# A minibinder for a DUF2794 domain-containing protein

An exposed strand edge needs backbone hydrogen bonds, a nonpolar helix face needs side chains of matching shape, and the charges around them need water or a partner. This site on a DUF2794 domain-containing protein asks a 63-residue minibinder to solve all three problems together. Every structure and outcome below is computed rather than measured, and real binding may differ.

Target sequence: MGGGPQPPRQKPFVGFDRRELNTILNLYGRKVASGEWRDYAMDFLKDRALFSIYKRASERPLYVIEKNPRLRNRQGQYMVTIEDGRVLKRGHELDTVLRVLELAVVR

Starting binder: LPNHIKFFLDEAIASGDTEAAAREAARALADHFRDDDGLDPEEYDEYFQQLYDFFFDEIKANQ

Structure prediction before any mutation:
């Protein structure tokens, strides 16, 4: 039993854990080095976390990486969409879902 | 809302202060994990340093 203080234990928003963020940032770093990506924004919402990838932050995102824990027992909690909202990949494993971005060619 | 974190690489480069830019980017993320997961001070410092090194290298490599 993990005794000790429990309040506050409730998380009002969905976030990325350290492993997830490290995975995303490692990809981000490679893509910035190649010139494909420049900026990012993260949003932590009640039902999901978003990592939005930009060529320029003043424009629409190139890709959005989403984590939605409510879907983890269904189609999978991770998803990548492109700027028009179309789903490129969905699944249970972040590394697998992000592989679609490793292979994508942008500009 | 306060749960919005962003990083603008070209603005970080243009600031002319790579250490400050990397510190701010790392703090934004490390603070998020402290608030979300309750990192103790040593865990926070370790993760902050990891993030700082990442952003510092990112900014430097793209100058």
């Amino acid at each position: 039993m993990g005794g000790g203080p429990q309040p506050p234990r409730q998380k009002p928003f969905v976030g990325f854990d350290r492993r997830e963020l490290n995975t995303i940032l490692n990809l981000y770093g490679r893509k910035v080095a190649s010139g494909e990506w420049r900026d990012y924004a993260m949003d932590f919402l009640k039902d999901r976390a978003l990592f939005s990838i930009y060529k320029r932050a003043s424009e629409r995102p190139l890709y959005v990486i989403e984590k939605n824990p409510r879907l983890r027992n269904r189609q999978g909690q991770y998803m990548v969409t492109i700027e028009d909202g179309r789903v490129l990949k969905r699944g249970h494993e972040l590394d697998t879902v992000l592989r679609v971005l490793e292979l994508a060619v942008v500009r | 809302l306060p749960n919005h974190i962003k990083f603008f690489l070209d603005e970080a480069i243009a600031s002319g202060d790579t250490e400050a830019a990397a510190r701010e980017a790392a703090r934004a993320l490390a603070d998020h994990f402290r608030d979300d997961d309750g990192l103790d001070p040593e865990e926070y410092d370790e993760y902050f340093q990891q993030l700082y090194d990442f952003f510092f290298d990112e900014i430097k490599a793209n100058q």

The binder's short strand pairs with target Tyr40 and Met42, its first helix begins beside target Arg38, and its second and third helices lie against the target's helical face. Each round mutates the reference, meaning the best design so far. Residues belong to the binder unless labelled as the target's.

## Round 1: His4 to Tyr, Leu29 to Ser

Changing His4 to Tyr and Leu29 to Ser greatly impairs predicted binding. In the reference, His4 hydrogen-bonds from the strand to target Asp43, while Leu29 in the second helix rests against target Leu21 and Met42. The variant cannot be placed reliably, and either mutation could be responsible.

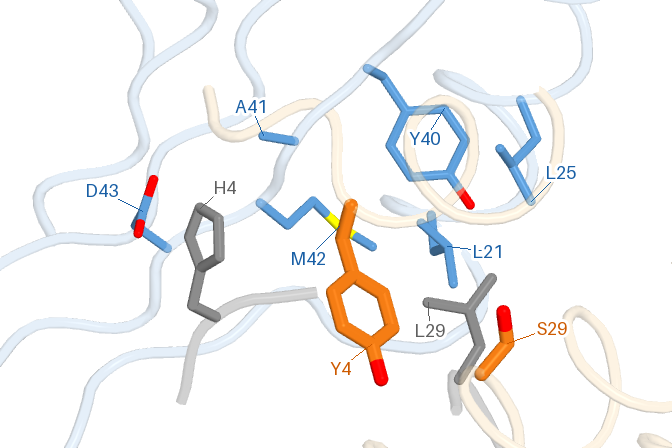
His4 to Tyr and Leu29 to Ser overlaid on the reference pose, with old side chains gray, new ones orange and target residues, including Leu21, Met42 and Asp43, blue. Each close-up shows one of several predicted models, with close polar atoms joined by dashes; the description keeps to bonds found in a majority of the models.

## Round 2: Phe55 to Tyr

In predicted binding, Phe55 to Tyr leaves the binder about level with the reference. This third-helix ring still touches target Tyr40, and its new hydroxyl hydrogen-bonds to that residue. Gln50 loses its hydrogen bond to target Asn22, perhaps offsetting the gain. Phe55 stays.

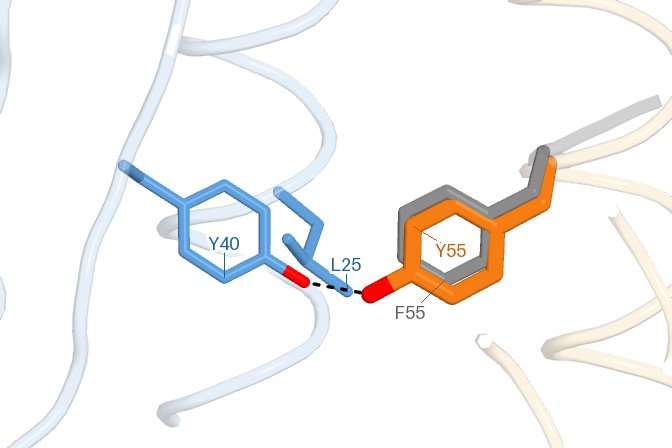
Phe55 to Tyr beside target Leu25 and Tyr40.

## Round 3: Ile5 to Val, Asp10 to Asn

The Ile5 to Val and Asp10 to Asn pair sharply reduces modelled affinity. Valine shortens a strand side chain that meets target Met42 and Phe44, while asparagine removes the charge that pairs the first helix with target Arg38. No dependable pose emerges, and the two effects cannot be separated.

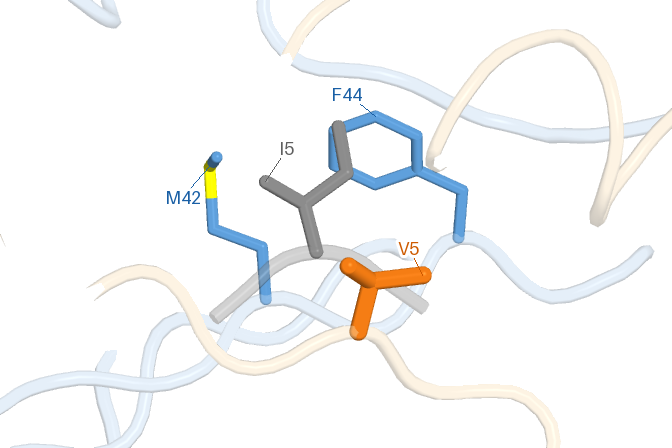
Ile5 to Val beside target Met42 and Phe44.

## Round 4: Asp10 to Tyr

Swapped into the reference, Asp10 to Tyr weakens predicted binding. Tyrosine lies against target Arg38 but cannot keep the salt bridge, suggesting that charge matters more here than contact alone. The hydrogen bond from Gln50 to target Asn22 also disappears.

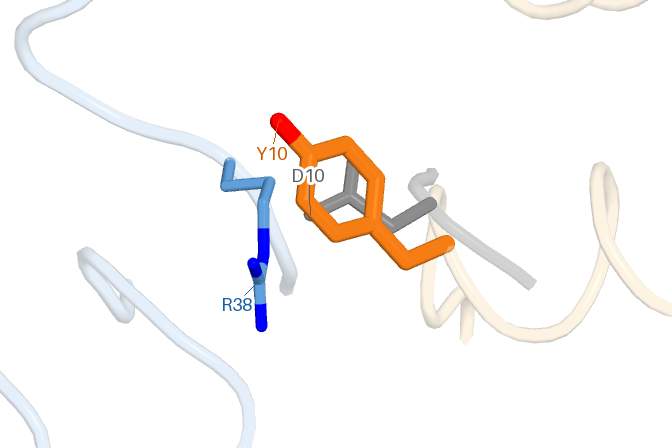
Asp10 to Tyr beside target Arg38.

## Round 5: Asp35 to Tyr

The Asp35 to Tyr variant's computed grip is much tighter. Aspartate at this second-helix position has no steady partner, and tyrosine only grazes target Lys11. Meanwhile, Ile5 loses its packing against target Met42, as does Asp36 against target Lys11. These contacts do not explain the gain. The variant becomes the reference.

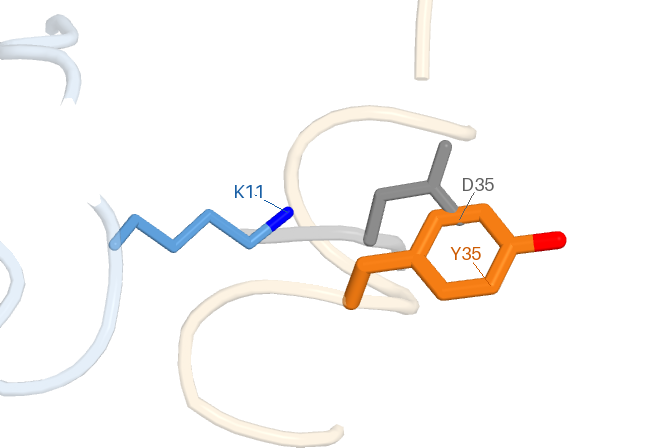
Asp35 to Tyr beside target Lys11.

## Round 6: Asp36 to Gln

For Asp36 to Gln, the affinity prediction is a decline. Glutamine lies more fully against target Lys11, which aspartate only brushes, but Leu39 loses contact with target Arg18. Removing a negative charge near lysine may cost more than the packing returns, at least in this background.

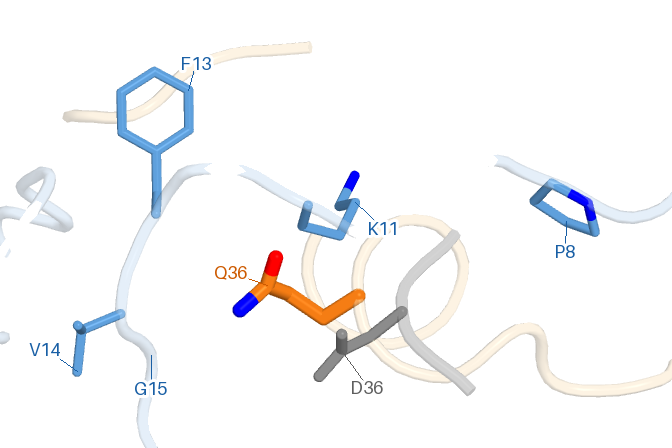
Asp36 to Gln near target Lys11, Phe13 and Gly15.

## Round 7: Pro2 to Gln, Tyr47 to Ile

Together, Pro2 to Gln and Tyr47 to Ile severely impair expected binding. Position 2 skims target Phe44 either way. In the third helix, isoleucine keeps tyrosine's contact with target Arg18 but cannot hydrogen-bond to target Asn22, and Gln50 loses that partner too. These losses may contribute, though removing the proline could matter as well.

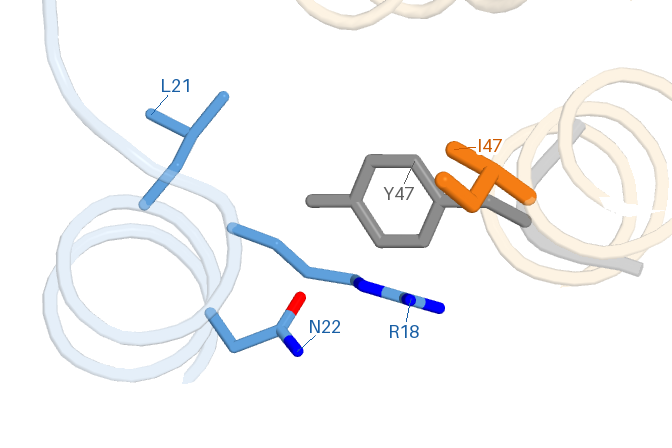
Tyr47 to Ile beside target Arg18, Leu21 and Asn22.

## Round 8: Leu29 to Ala

In modelled binding, Leu29 to Ala makes the binder far inferior to the reference. Leucine reaches target Leu21 and Met42, whereas the alanine variant has no trustworthy pose. A methyl group probably leaves this nonpolar patch underfilled, which also fits the serine result in round 1.

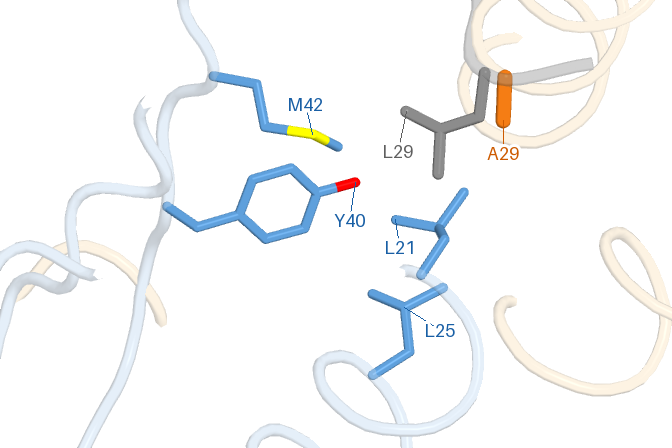
Leu29 to Ala overlaid on the reference pose, near target Leu21, Leu25, Tyr40 and Met42.

## Round 9: Ile5 to Lys, Asn62 to Val

Combining Ile5 to Lys with Asn62 to Val reduces predicted affinity. Lysine keeps the backbone hydrogen bond to target Met42 and now leans on that residue, but gives up target Phe44. Position 62, at the end of the third helix, remains peripheral. A charge may suit the nonpolar surroundings of position 5 poorly, although neither mutation is tested alone.

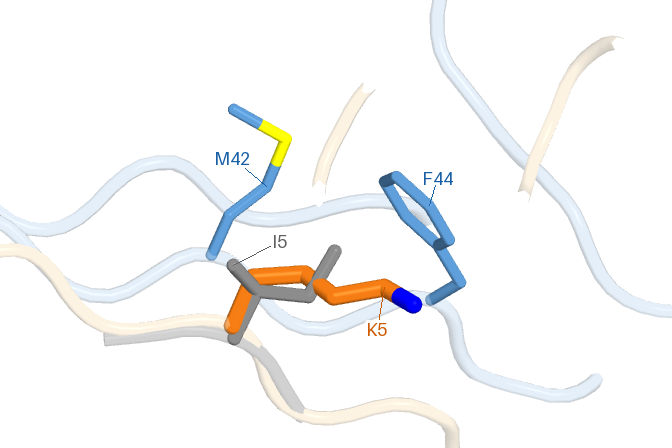
Ile5 to Lys beside target Met42 and Phe44.

## Round 10: Pro2 to Ile

Introduced into the reference, Pro2 to Ile greatly weakens computed binding. Both residues merely brush target Phe44, and the lost bond from Gln50 to target Asn22 explains little, since round 2 tolerates the same loss. Proline's rigidity may help shape the loop before the strand.

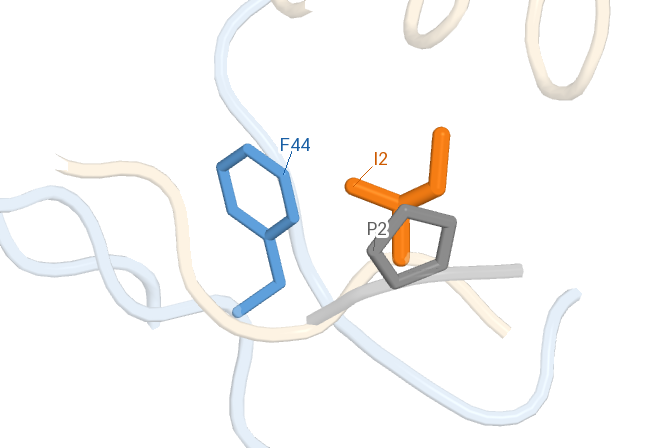
Pro2 to Ile beside target Phe44.

## Round 11: Asn3 to Glu, Leu9 to Asp

With Asn3 to Glu and Leu9 to Asp, the predicted grip is far looser. The original residues flank the strand: Asn3 pairs its backbone with target Phe44, while Leu9 touches target Arg38 and makes a backbone hydrogen bond to target Asp39. Repulsion from that aspartate is plausible, but without a reliable pose the cause stays open.

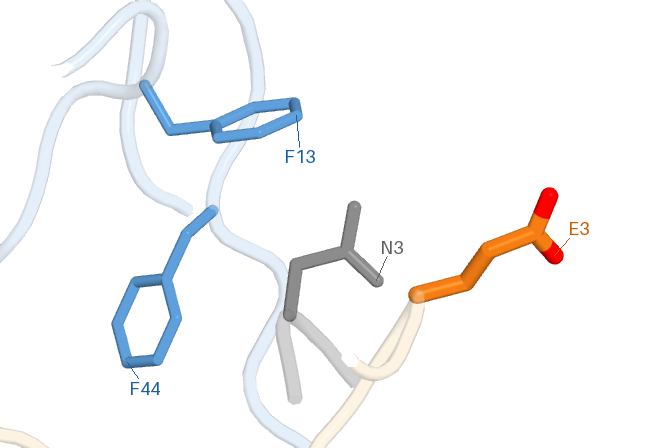
Asn3 to Glu overlaid on the reference pose, near target Phe13 and Phe44.

## Round 12: Asp10 to Ala, Asp36 to Gln

For Asp10 to Ala with Asp36 to Gln, the affinity prediction is a steep decline. Alanine touches target Arg38 without a salt bridge, and Gln36 only grazes target Phe13 and Gly15. Gln36 alone costs less in round 6, which again points to the charge at position 10.

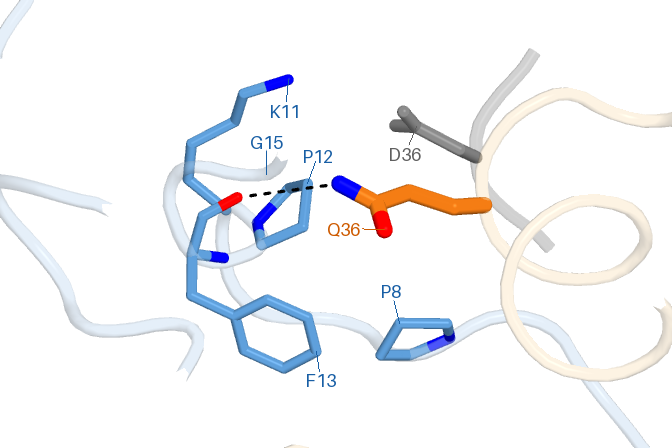
Asp36 to Gln near target Lys11, Pro12, Phe13 and Gly15.

## Round 13: Phe54 to Met

Changing Phe54 to Met strongly impairs predicted binding. From the third helix, phenylalanine spans target Leu25, Tyr28 and Gly29, while methionine holds only the leucine. Glycine leaves an open patch on the target helix, which a flat ring probably covers better than a flexible chain.

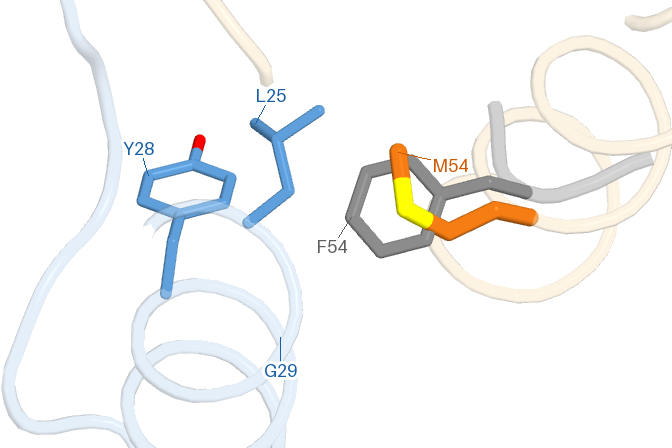
Phe54 to Met against target Leu25, Tyr28 and Gly29.

## Round 14: Asn3 to Val, Glu58 to Ser

In expected binding, Asn3 to Val with Glu58 to Ser falls below the reference. Valine preserves the backbone pairing with target Phe44. In the third helix, serine gives up glutamate's light contacts with target Tyr28, Gly29 and Val32. Ile5 also leaves target Phe44 and Leu29 leaves target Met42, so no single cause stands out.

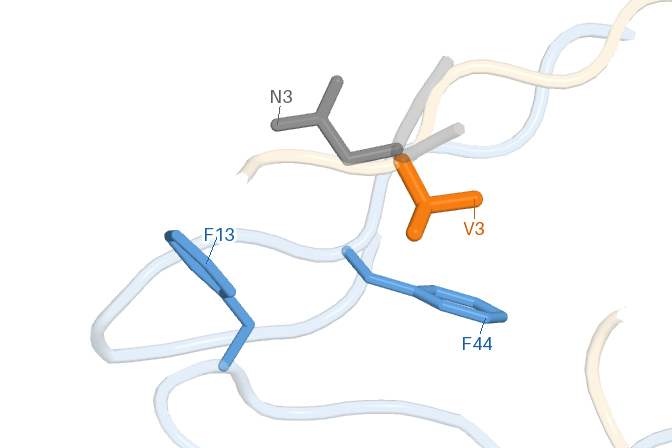
Asn3 to Val beside target Phe13 and Phe44.

## Round 15: Phe33 to Ile

The Phe33 to Ile mutation enhances predicted affinity. This second-helix position keeps target Asp17, Arg18 and Leu21 but releases target Phe16, while Asp37 gains contact with target Asp17. The smaller, branched side chain may let the neighbouring segment settle more comfortably. Ile33 joins Tyr35 in the reference.

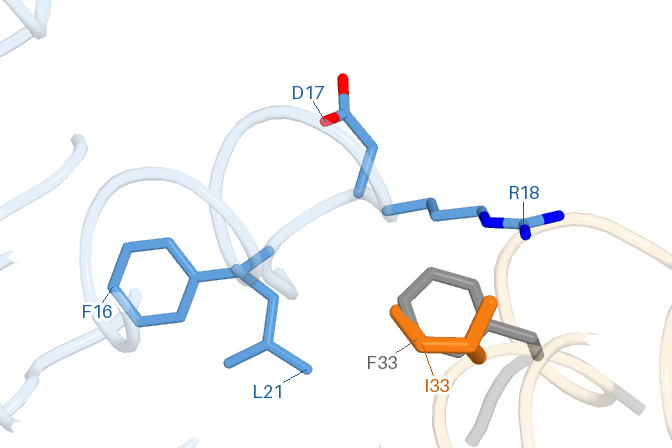
Phe33 to Ile among target Phe16, Asp17, Arg18 and Leu21.

## Round 16: His4 to Lys, Phe54 to Trp

Placed in the reference, His4 to Lys and Phe54 to Trp weaken modelled binding. Lysine trades histidine's hydrogen bonds to target Asp43 and the target Met42 backbone for a salt bridge with that aspartate. Tryptophan covers the same residues as phenylalanine, while Tyr47 loses its packing against target Asn22. Either the altered bonding or the extra bulk could be responsible.

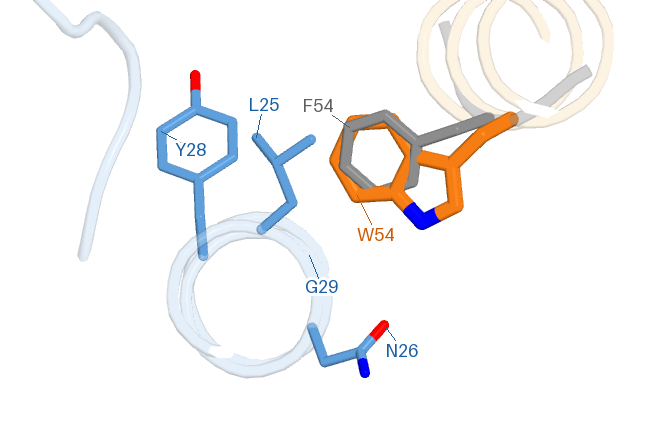
Phe54 to Trp against target Leu25, Asn26, Tyr28 and Gly29.

## Round 17: Asp36 to Gln, Glu58 to Leu

With Asp36 to Gln and Glu58 to Leu, the predicted grip is tighter. Both original residues make only glancing contacts. Gln36 now lies against target Gly15, Phe16 and Asp17 and makes a backbone hydrogen bond to target Lys11, while Leu58 settles on target Tyr28 and Val32. Leucine plausibly suits that nonpolar patch, and Gln36 may fit differently beside Ile33 than it does in round 6, but neither effect is isolated. Both mutations are kept.

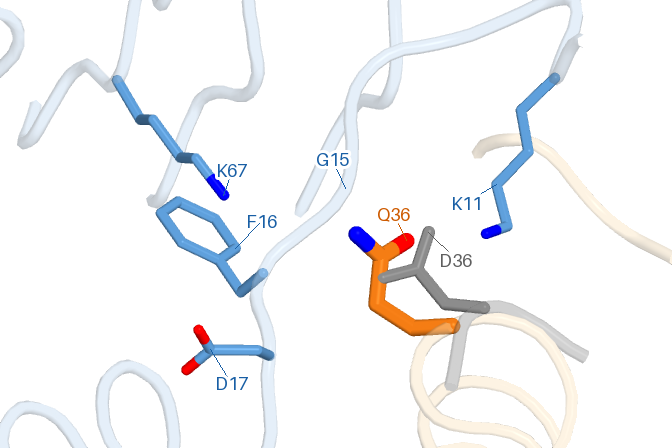
Asp36 to Gln near target Lys11, Gly15, Phe16 and Asp17.

## The resulting design

The best design carries Phe33 to Ile, Asp35 to Tyr, Asp36 to Gln and Glu58 to Leu. It ranks far above the start in predicted binding, and its interface is modelled with confidence.

Final binder: LPNHIKFFLDEAIASGDTEAAAREAARALADHIRYQDGLDPEEYDEYFQQLYDFFFDLIKANQ

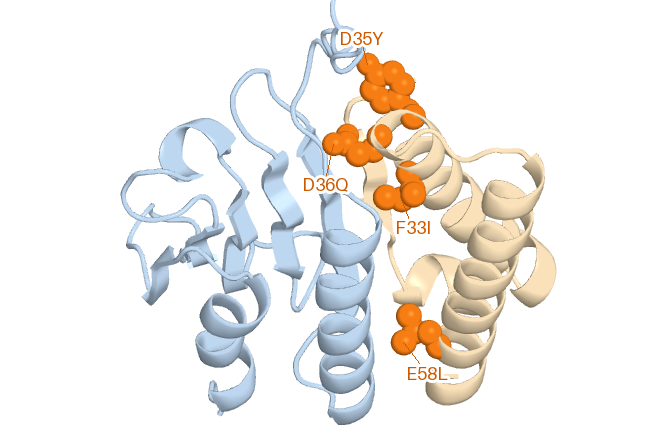
The final complex, with the target pale blue, the binder pale orange and side chains that differ from the start as orange spheres.

## What this target wants from a binder

The predictions favor a binder whose backbone at positions 3, 5 and 7 pairs with target Phe44, Met42 and Tyr40. They prefer proline before this segment at position 2, and a negative charge after it at position 10, facing target Arg38.

Against the target's helical face, they favor nonpolar side chains of particular shapes: leucine at 29, isoleucine over phenylalanine at 33, and phenylalanine at 54. Position 55 accepts phenylalanine or tyrosine. Tyrosine at 35 is strongly preferred to aspartate for reasons the contacts leave unclear, and Gln36 and Leu58 are supported as a pair in the presence of Ile33.

The predictions argue against shrinking Leu29, neutralizing Asp10, exchanging the Phe54 ring for a flexible chain, or assuming that Gln36 helps alone. Keeping Asn3, His4, Ile5, Leu9 and Tyr47 is prudent, though that evidence comes only from paired mutations.